# Side-chain replacements in a nanobody designed against an anti-sigma factor antagonist

The target was an anti-sigma factor antagonist from Bacteroidota, possibly a single domain of a larger protein. Its binding site comprised a β-strand and the neighbouring strand, loop and helix residues.

Target sequence: MNFSFTQNKSAHVTVFFLQGRLMEKHHATALINEIENALANGCNKFILNLEKLEYLNSTGLGVLISLYTKIRNHSGELILSNISEPVKKLILISKLNSVFTIIENTDDAKKYFQTKPIS

Starting nanobody (VHH, 126 residues): QVQLQESGGGLVQAGGSLRLSCAASGGDLEPLVMAWFRQAPGKAREFAAGINSVRGYTDYEDSVKGRFTISRDNAKNTMYLQMNSLKPEDTAVYYCAATVLNYPGPLSRESIYDYWGKGTQVTVSS

Modelled complex:
């Protein structure tokens, strides 16, 4: 399945539901543009729901890293939710498990943003 | 593969203390979140205490707050549970659990833990 996404915006959190295969940077041009637009409009809290992301290679992981960096550079936070076992393994093999914030599902990620602990 | 080894269990009189240890080894990745769960005879396994070392917070089940203290020595890759003022109701097999994921939510969820120890028996006599 080709890469695509849908989105759901709330008052302070934007959720992107990714699906298909993310294998090349140009697959994600629309997603990157939507995140940049949201940042420009003052949204800095993002969730990527990966439940339907069937495949992610090293180039696709590089896209996720670039989104994480862009959001952090705007003092925002990115959470990955609903990761599959293959995607989890890729994150672990690449040793990015301490970089990405991972929560089981989108509802819990939204609750995290509402009740974010003081570090 | 991360391997977890509990130690420090045993028999203790009510009002006494024990310190449990959980050593993590054998994996390429250091656990980022660790917890203690316990299972009393004939009961479901329940959360006791957890520690998120990356984000710097702990979580306790209400019945152990003020009596149990969880801590971690990152240099030794070992988690500890100091159990004070022990009661017969604390009698259980205590399990160490861990994940290598950066999970910022409630530590009481069993589903976040991919690695489990074999458990250590704590028996508190009246």
């Amino acid at each position: 399945m080709n890469f695509s996404f849908t989105q759901n915006k709330s008052a302070h959190v934007t959720v992107f539901f990714l699906q298909g295969r993310l294998m090349e940077k140009h697959h994600a041009t629309a997603l990157i543009n939507e995140i940049e637009n949201a940042l420009a409009n003052g949204c800095n809290k993002f969730i990527l729901n990966l439940e339907k992301l069937e495949y992610l290679n090293s180039t696709g992981l590089g896209v996720l890293i670039s989104l994480y960096t862009k959001i952090r550079n705007h003092s925002g936070e990115l959470i990955l939710s609903n990761i599959s076992e293959p995607v989890k393994k890729l994150i672990l093999i690449s040793k990015l498990n301490s970089v990405f914030t991972i929560i089981e599902n989108t509802d819990d990620a939204k609750k995290y943003f509402q009740t974010k602990p003081i570090s | 593969q991360v391997q977890l080894q509990e130690s420090g269990g045993g028999l203790v009189q009510a009002g006494g203390s024990l310190r449990l240890s959980c050593a993590a080894s054998g994996g390429d990745l250091e656990p980022l979140v660790m917890a203690w769960f316990r299972q009393a005879p004939g009961k479901a396994r329940e959360f006791a205490a957890g520690i998120n070392s990356v984000r710097g917070y702990t979580d306790y089940e209400d019945s152990v707050k003020g009596r149990f203290t969880i801590s971690r020595d990152n240099a030794k890759n070992t988690m500890y549970l100091q159990m004070n003022s022990l009661k017969p109701e604390d009698t259980a097999v205590y399990y160490c659990a861990a994940t290598v994921l950066n999970y910022p939510g409630p530590l009481s969820r069993e589903s976040i833990y991919d690695y489990w120890g074999k458990g250590t028996q704590v028996t508190v006599s009246s």

Residues were numbered sequentially along each chain, not by an antibody scheme. All structures and binding effects described here were predicted by computation, and none was measured in the laboratory.

In the starting model, the binder's CDR3 loop ran along target strand Thr101–Ile103. CDR1 lay near target Leu92 and Asn97, while Arg55 of CDR2 formed a salt bridge with target Glu77. Each candidate carried one replacement in the current lead, the best design up to that point, and was compared with it.

## CDR3 beside the target strand

Replacing leucine 101 with glycine in CDR3 was expected to weaken the complex. The leucine had rested against target Lys88 and Ile102, and without it the binder could not be placed reliably. Glycine probably removed a hydrophobic anchor and loosened the loop. The starting design remained the current lead.

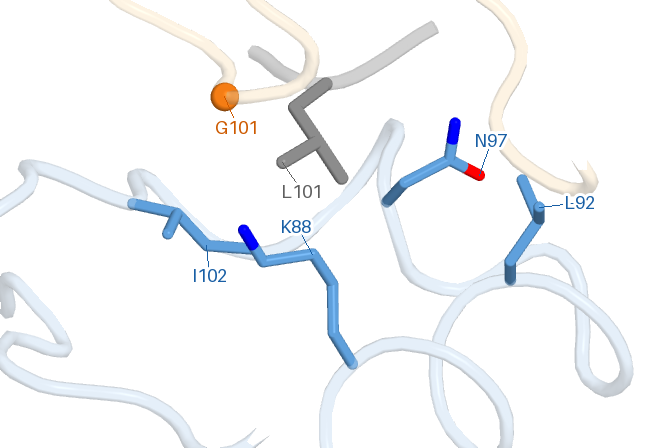
Leucine 101 to glycine near target Lys88, Leu92, Asn97 and Ile102, with the old side chain gray, the new one orange and target residues blue. In every panel, a dashed line is a polar contact in that particular model; the description keeps to bonds found in a majority of the models.

Assessment of asparagine 102 to threonine suggested poorer predicted binding. The asparagine had made main-chain hydrogen bonds with target Asn97 and Ile102, bonded to the backbone of Ser98 and contacted Thr101. The candidate gave no trustworthy binding geometry and was dropped. A shorter, β-branched side chain may have been unable to support this network.

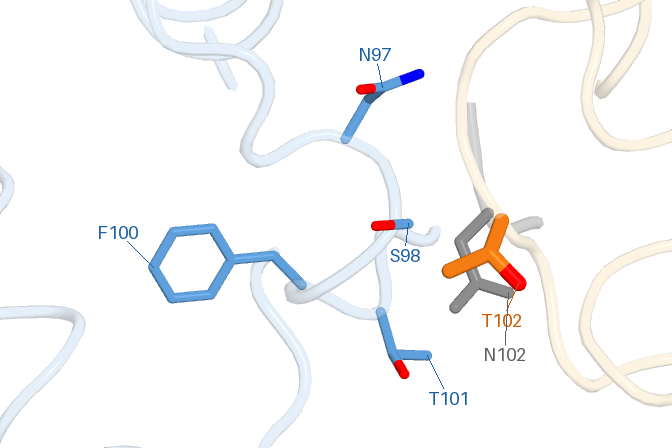
Asparagine 102 to threonine, with target Asn97, Ser98, Phe100 and Thr101.

## CDR1 near target Leu92

For leucine 29 to asparagine, in CDR1, the predicted effect on binding was favorable. Leucine had lain against target Leu92, Lys95 and Asn97, whereas asparagine touched Leu92 and hydrogen-bonded to its backbone. Binder Asp28 also gained a backbone hydrogen bond to target Lys95, and binder Leu32 reached target Asn97. The compact amide apparently helped the loop settle, and it was carried forward.

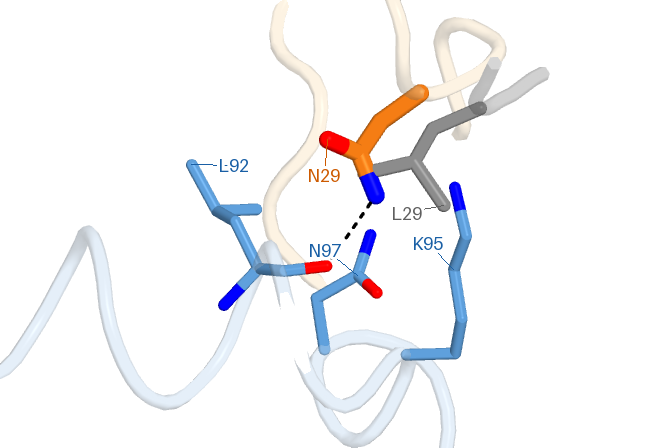
Leucine 29 to asparagine, with target Leu92, Lys95 and Asn97.

The candidate carrying asparagine 29 to tyrosine fell far below the current lead in predicted binding. Where asparagine had bonded to the backbone of target Leu92, tyrosine yielded no dependable model of the complex. The ring may have been too bulky for this position, and Asn29 was kept.

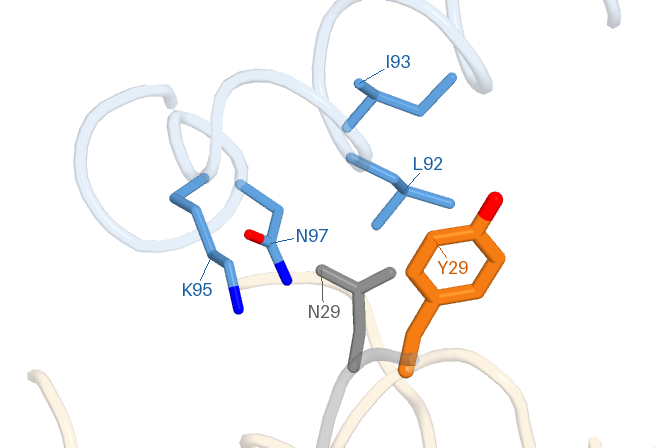
Asparagine 29 to tyrosine, with target Leu92, Ile93, Lys95 and Asn97.

## CDR3 facing the helix at target Asp108–Tyr112

With glycine 105 to tyrosine, the computed binding outlook was positive. Glycine had made no lasting contact, while the tyrosine lay against target Lys111 and Tyr112. Its ring plausibly suited both the aliphatic stem of the lysine and the aromatic residue beside it. Although binder Asn102 lost its hydrogen bond to target Ser98, this candidate became the current lead.

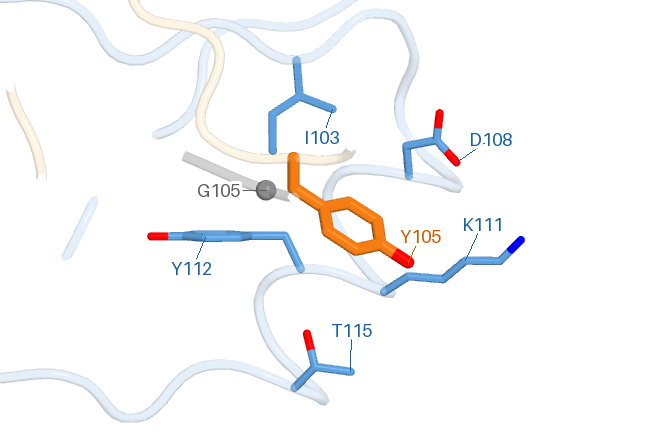
Glycine 105 to tyrosine, with target Ile103, Lys111 and Tyr112.

Changing proline 106 to tyrosine was expected to make the complex less stable. Proline had only grazed target Asp108; tyrosine made fuller contact there, and binder Tyr105 reached target Pro117. These gains did not explain the result, which may instead have reflected the loss of proline's backbone restraint. The replacement was discarded.

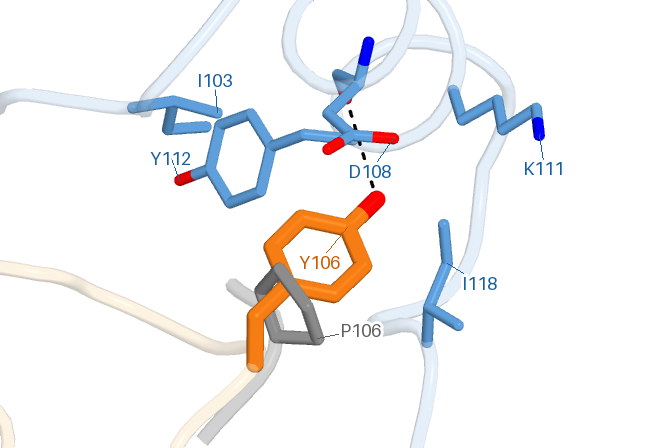
Proline 106 to tyrosine, with target Asp108, Lys111 and Tyr112.

Evaluation of arginine 109 to threonine pointed to poorer predicted binding. Arginine had formed salt bridges with target Glu104 and Asp108, whereas threonine scarcely reached Glu104. The short, neutral side chain presumably could not complement this acidic patch, and Arg109 stayed.

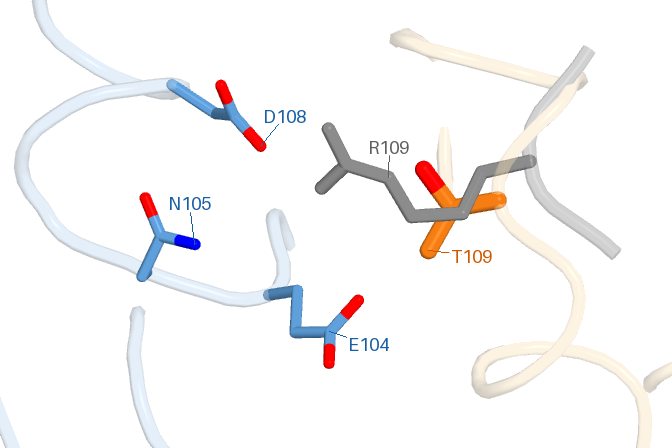
Arginine 109 to threonine, with target Glu104, Asn105 and Asp108.

For tyrosine 105 to aspartate, the modelled effect on binding was unfavorable. The ring's contacts with target Lys111 and Tyr112 gave way to marginal ones with Ile103 and Tyr112. Aspartate formed no salt bridge with the lysine and probably offered too little nonpolar surface. It was not adopted.

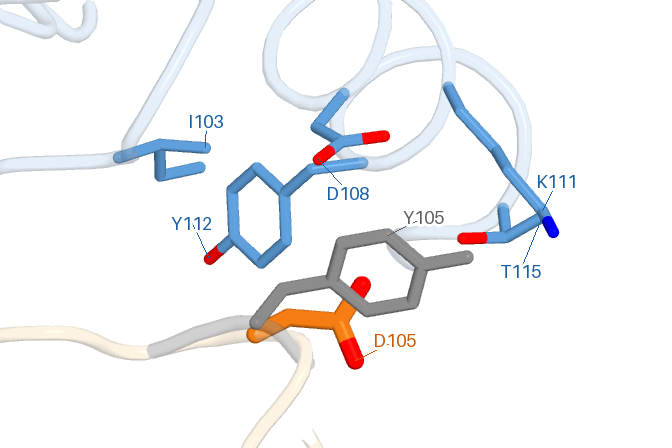
Tyrosine 105 to aspartate, with target Ile103, Asp108, Lys111 and Tyr112.

The binder bearing proline 106 to glycine was predicted to bind less well than the current lead. The light touch on target Asp108 disappeared, and proline was retained. Since both a larger and a smaller residue had fared worse, its value seemed to lie in shaping the loop more than in direct contact.

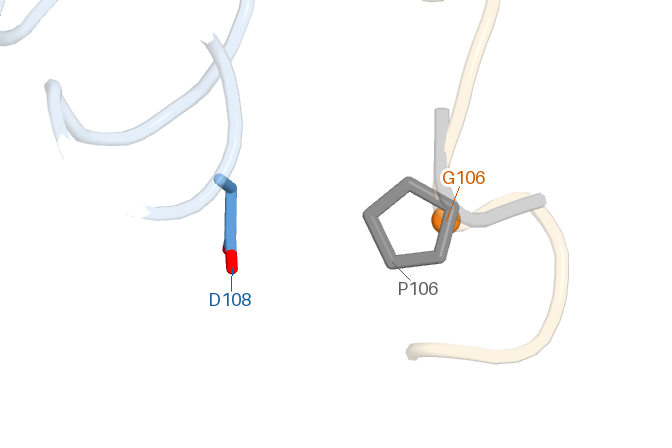
Proline 106 to glycine, with target Asp108.

With arginine 109 to tyrosine, the predicted binding outlook was negative. Tyrosine contacted target Glu104 and Asp108 and hydrogen-bonded to the latter, while binder Tyr105 gained contact with target Lys116. Both salt bridges were lost, however, and the candidate was set aside. Together with the threonine result, this suggested that the patch favored a positive charge over neutral contact.

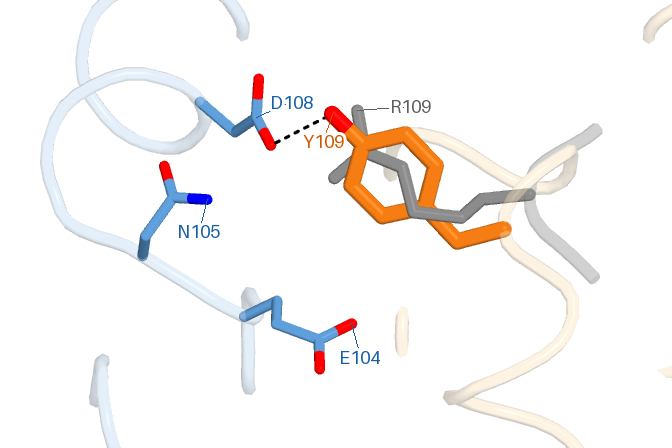
Arginine 109 to tyrosine, with target Glu104, Asn105 and Asp108.

## CDR3 across the strand and its flanking helices

Changing tyrosine 103 to leucine was expected to weaken the complex greatly. The tyrosine had covered target Ile102 and Ile103, but leucine merely brushed Ile102. Binder Leu101 also lost contact with target Ile102, and the salt bridge from binder Asp114 to target Lys88 broke. The ring thus appeared to help seat the surrounding loop, and it was kept.

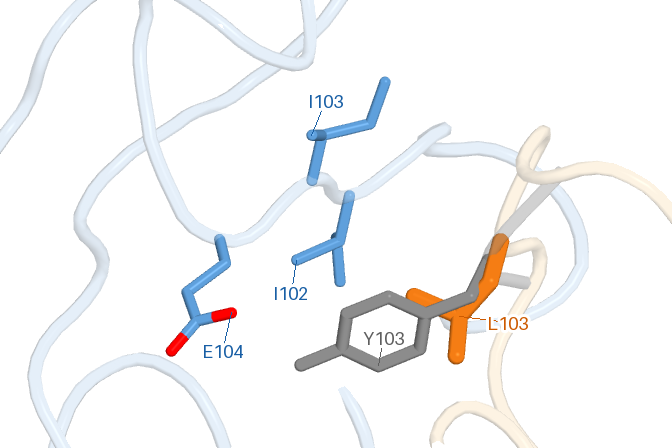
Tyrosine 103 to leucine, with target Ile102, Ile103 and Glu104.

Modelling of tyrosine 105 to leucine suggested poorer binding. Leucine lost the contact with target Lys111 and only skimmed Tyr112. Binder Asn102 regained its hydrogen bond to target Ser98, but binder Arg55 lost its bond to target Tyr112. Hydrophobicity alone seemed insufficient without the reach and flat face of a ring, and the current lead stood.

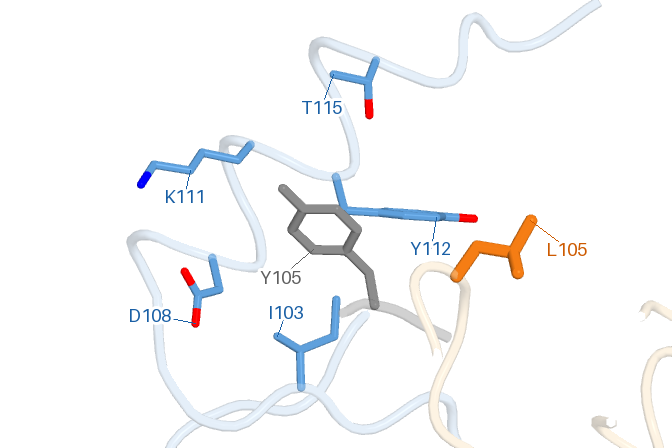
Tyrosine 105 to leucine, with target Ile103, Lys111 and Tyr112.

For proline 104 to leucine, the computed effect on binding was strongly favorable. Proline had contacted target Thr101, Ile103 and Tyr112. Leucine kept the Thr101 and Tyr112 contacts and added a main-chain hydrogen bond with target Ile102. Proline lacks an amide hydrogen, so replacing it plausibly allowed closer pairing with the target strand.

Elsewhere, binder Tyr103 gained a hydrogen bond to target Lys88, and binder Tyr105 and Ile112 reached target Ile103 and Glu104, respectively. The gains apparently outweighed the lost interactions of binder Asp28 with target Lys95 and binder Asp114 with target Lys88, as well as the lost packing of binder Asn29 against target Leu92. Leu104 was carried forward.

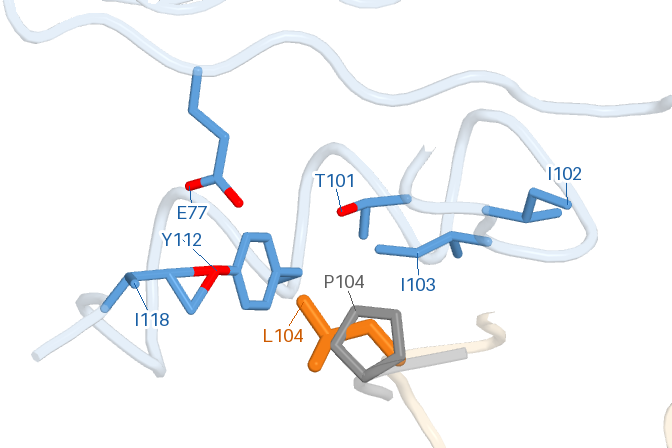
Proline 104 to leucine, with target Thr101, Ile102, Ile103 and Tyr112.

The candidate carrying leucine 101 to methionine roughly matched the current lead in predicted binding. Methionine preserved contact with target Lys88 and Ile102 and exchanged Leu92 for Ile91 and Asn97. Binder Asn29 and Tyr103 also settled against target Leu92 and Lys88, respectively. Either sizeable hydrophobic residue seemed able to fill the space that glycine had left empty, and leucine was retained.

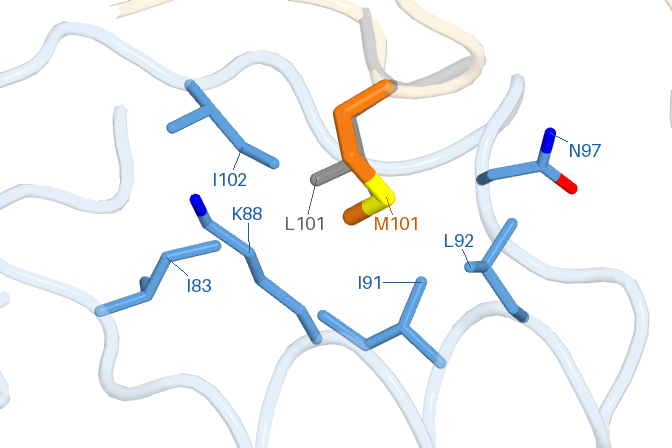
Leucine 101 to methionine, with target Lys88, Ile91, Leu92, Asn97 and Ile102.

With tyrosine 105 to phenylalanine, the modelled binding outlook was about neutral. Both rings lay against target Ile103, Lys111 and Tyr112, implying that the aromatic surface mattered and the hydroxyl added little. Tyrosine remained in place.

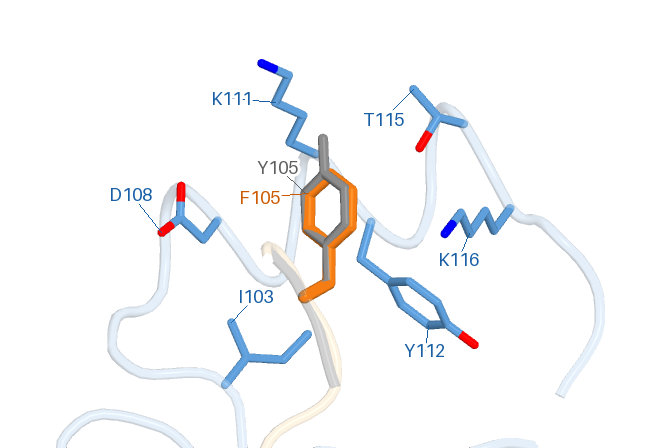
Tyrosine 105 to phenylalanine, with target Ile103, Lys111 and Tyr112.

## The interface as a whole

The best design combined leucine 29 to asparagine, glycine 105 to tyrosine and proline 104 to leucine. It was predicted to bind far better than the starting nanobody, and its interface was modelled with confidence.

Final sequence: QVQLQESGGGLVQAGGSLRLSCAASGGDNEPLVMAWFRQAPGKAREFAAGINSVRGYTDYEDSVKGRFTISRDNAKNTMYLQMNSLKPEDTAVYYCAATVLNYLYPLSRESIYDYWGKGTQVTVSS

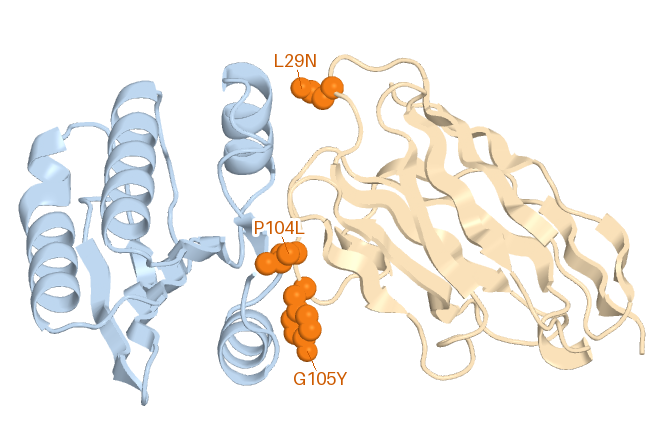
The final complex, with the target pale blue, the binder pale orange and side chains that differ from the start as orange spheres.

The predictions favored an interface carried by binder positions 101 to 105, with the main chain of Asn102 and Leu104 hydrogen-bonded to target Ile102. The preferred side chains were leucine or methionine at 101, asparagine at 102, tyrosine at 103, leucine at 104 and an aromatic ring at 105. Beyond this core, they favored proline at 106 and a positively charged arginine at 109, which ended paired with target Asp108. Asparagine was preferred at 29, although it made no steady contact in the final model. Binder Arg55 kept its salt bridge to target Glu77 but was never varied.

The replacements most strongly disfavored were tyrosine at binder position 29 and leucine at 103. The predictions also argued against glycine at 101, threonine at 102, proline at 104, nonaromatic residues at 105, and giving up the proline at 106 or the charge at 109, even in exchange for new contacts.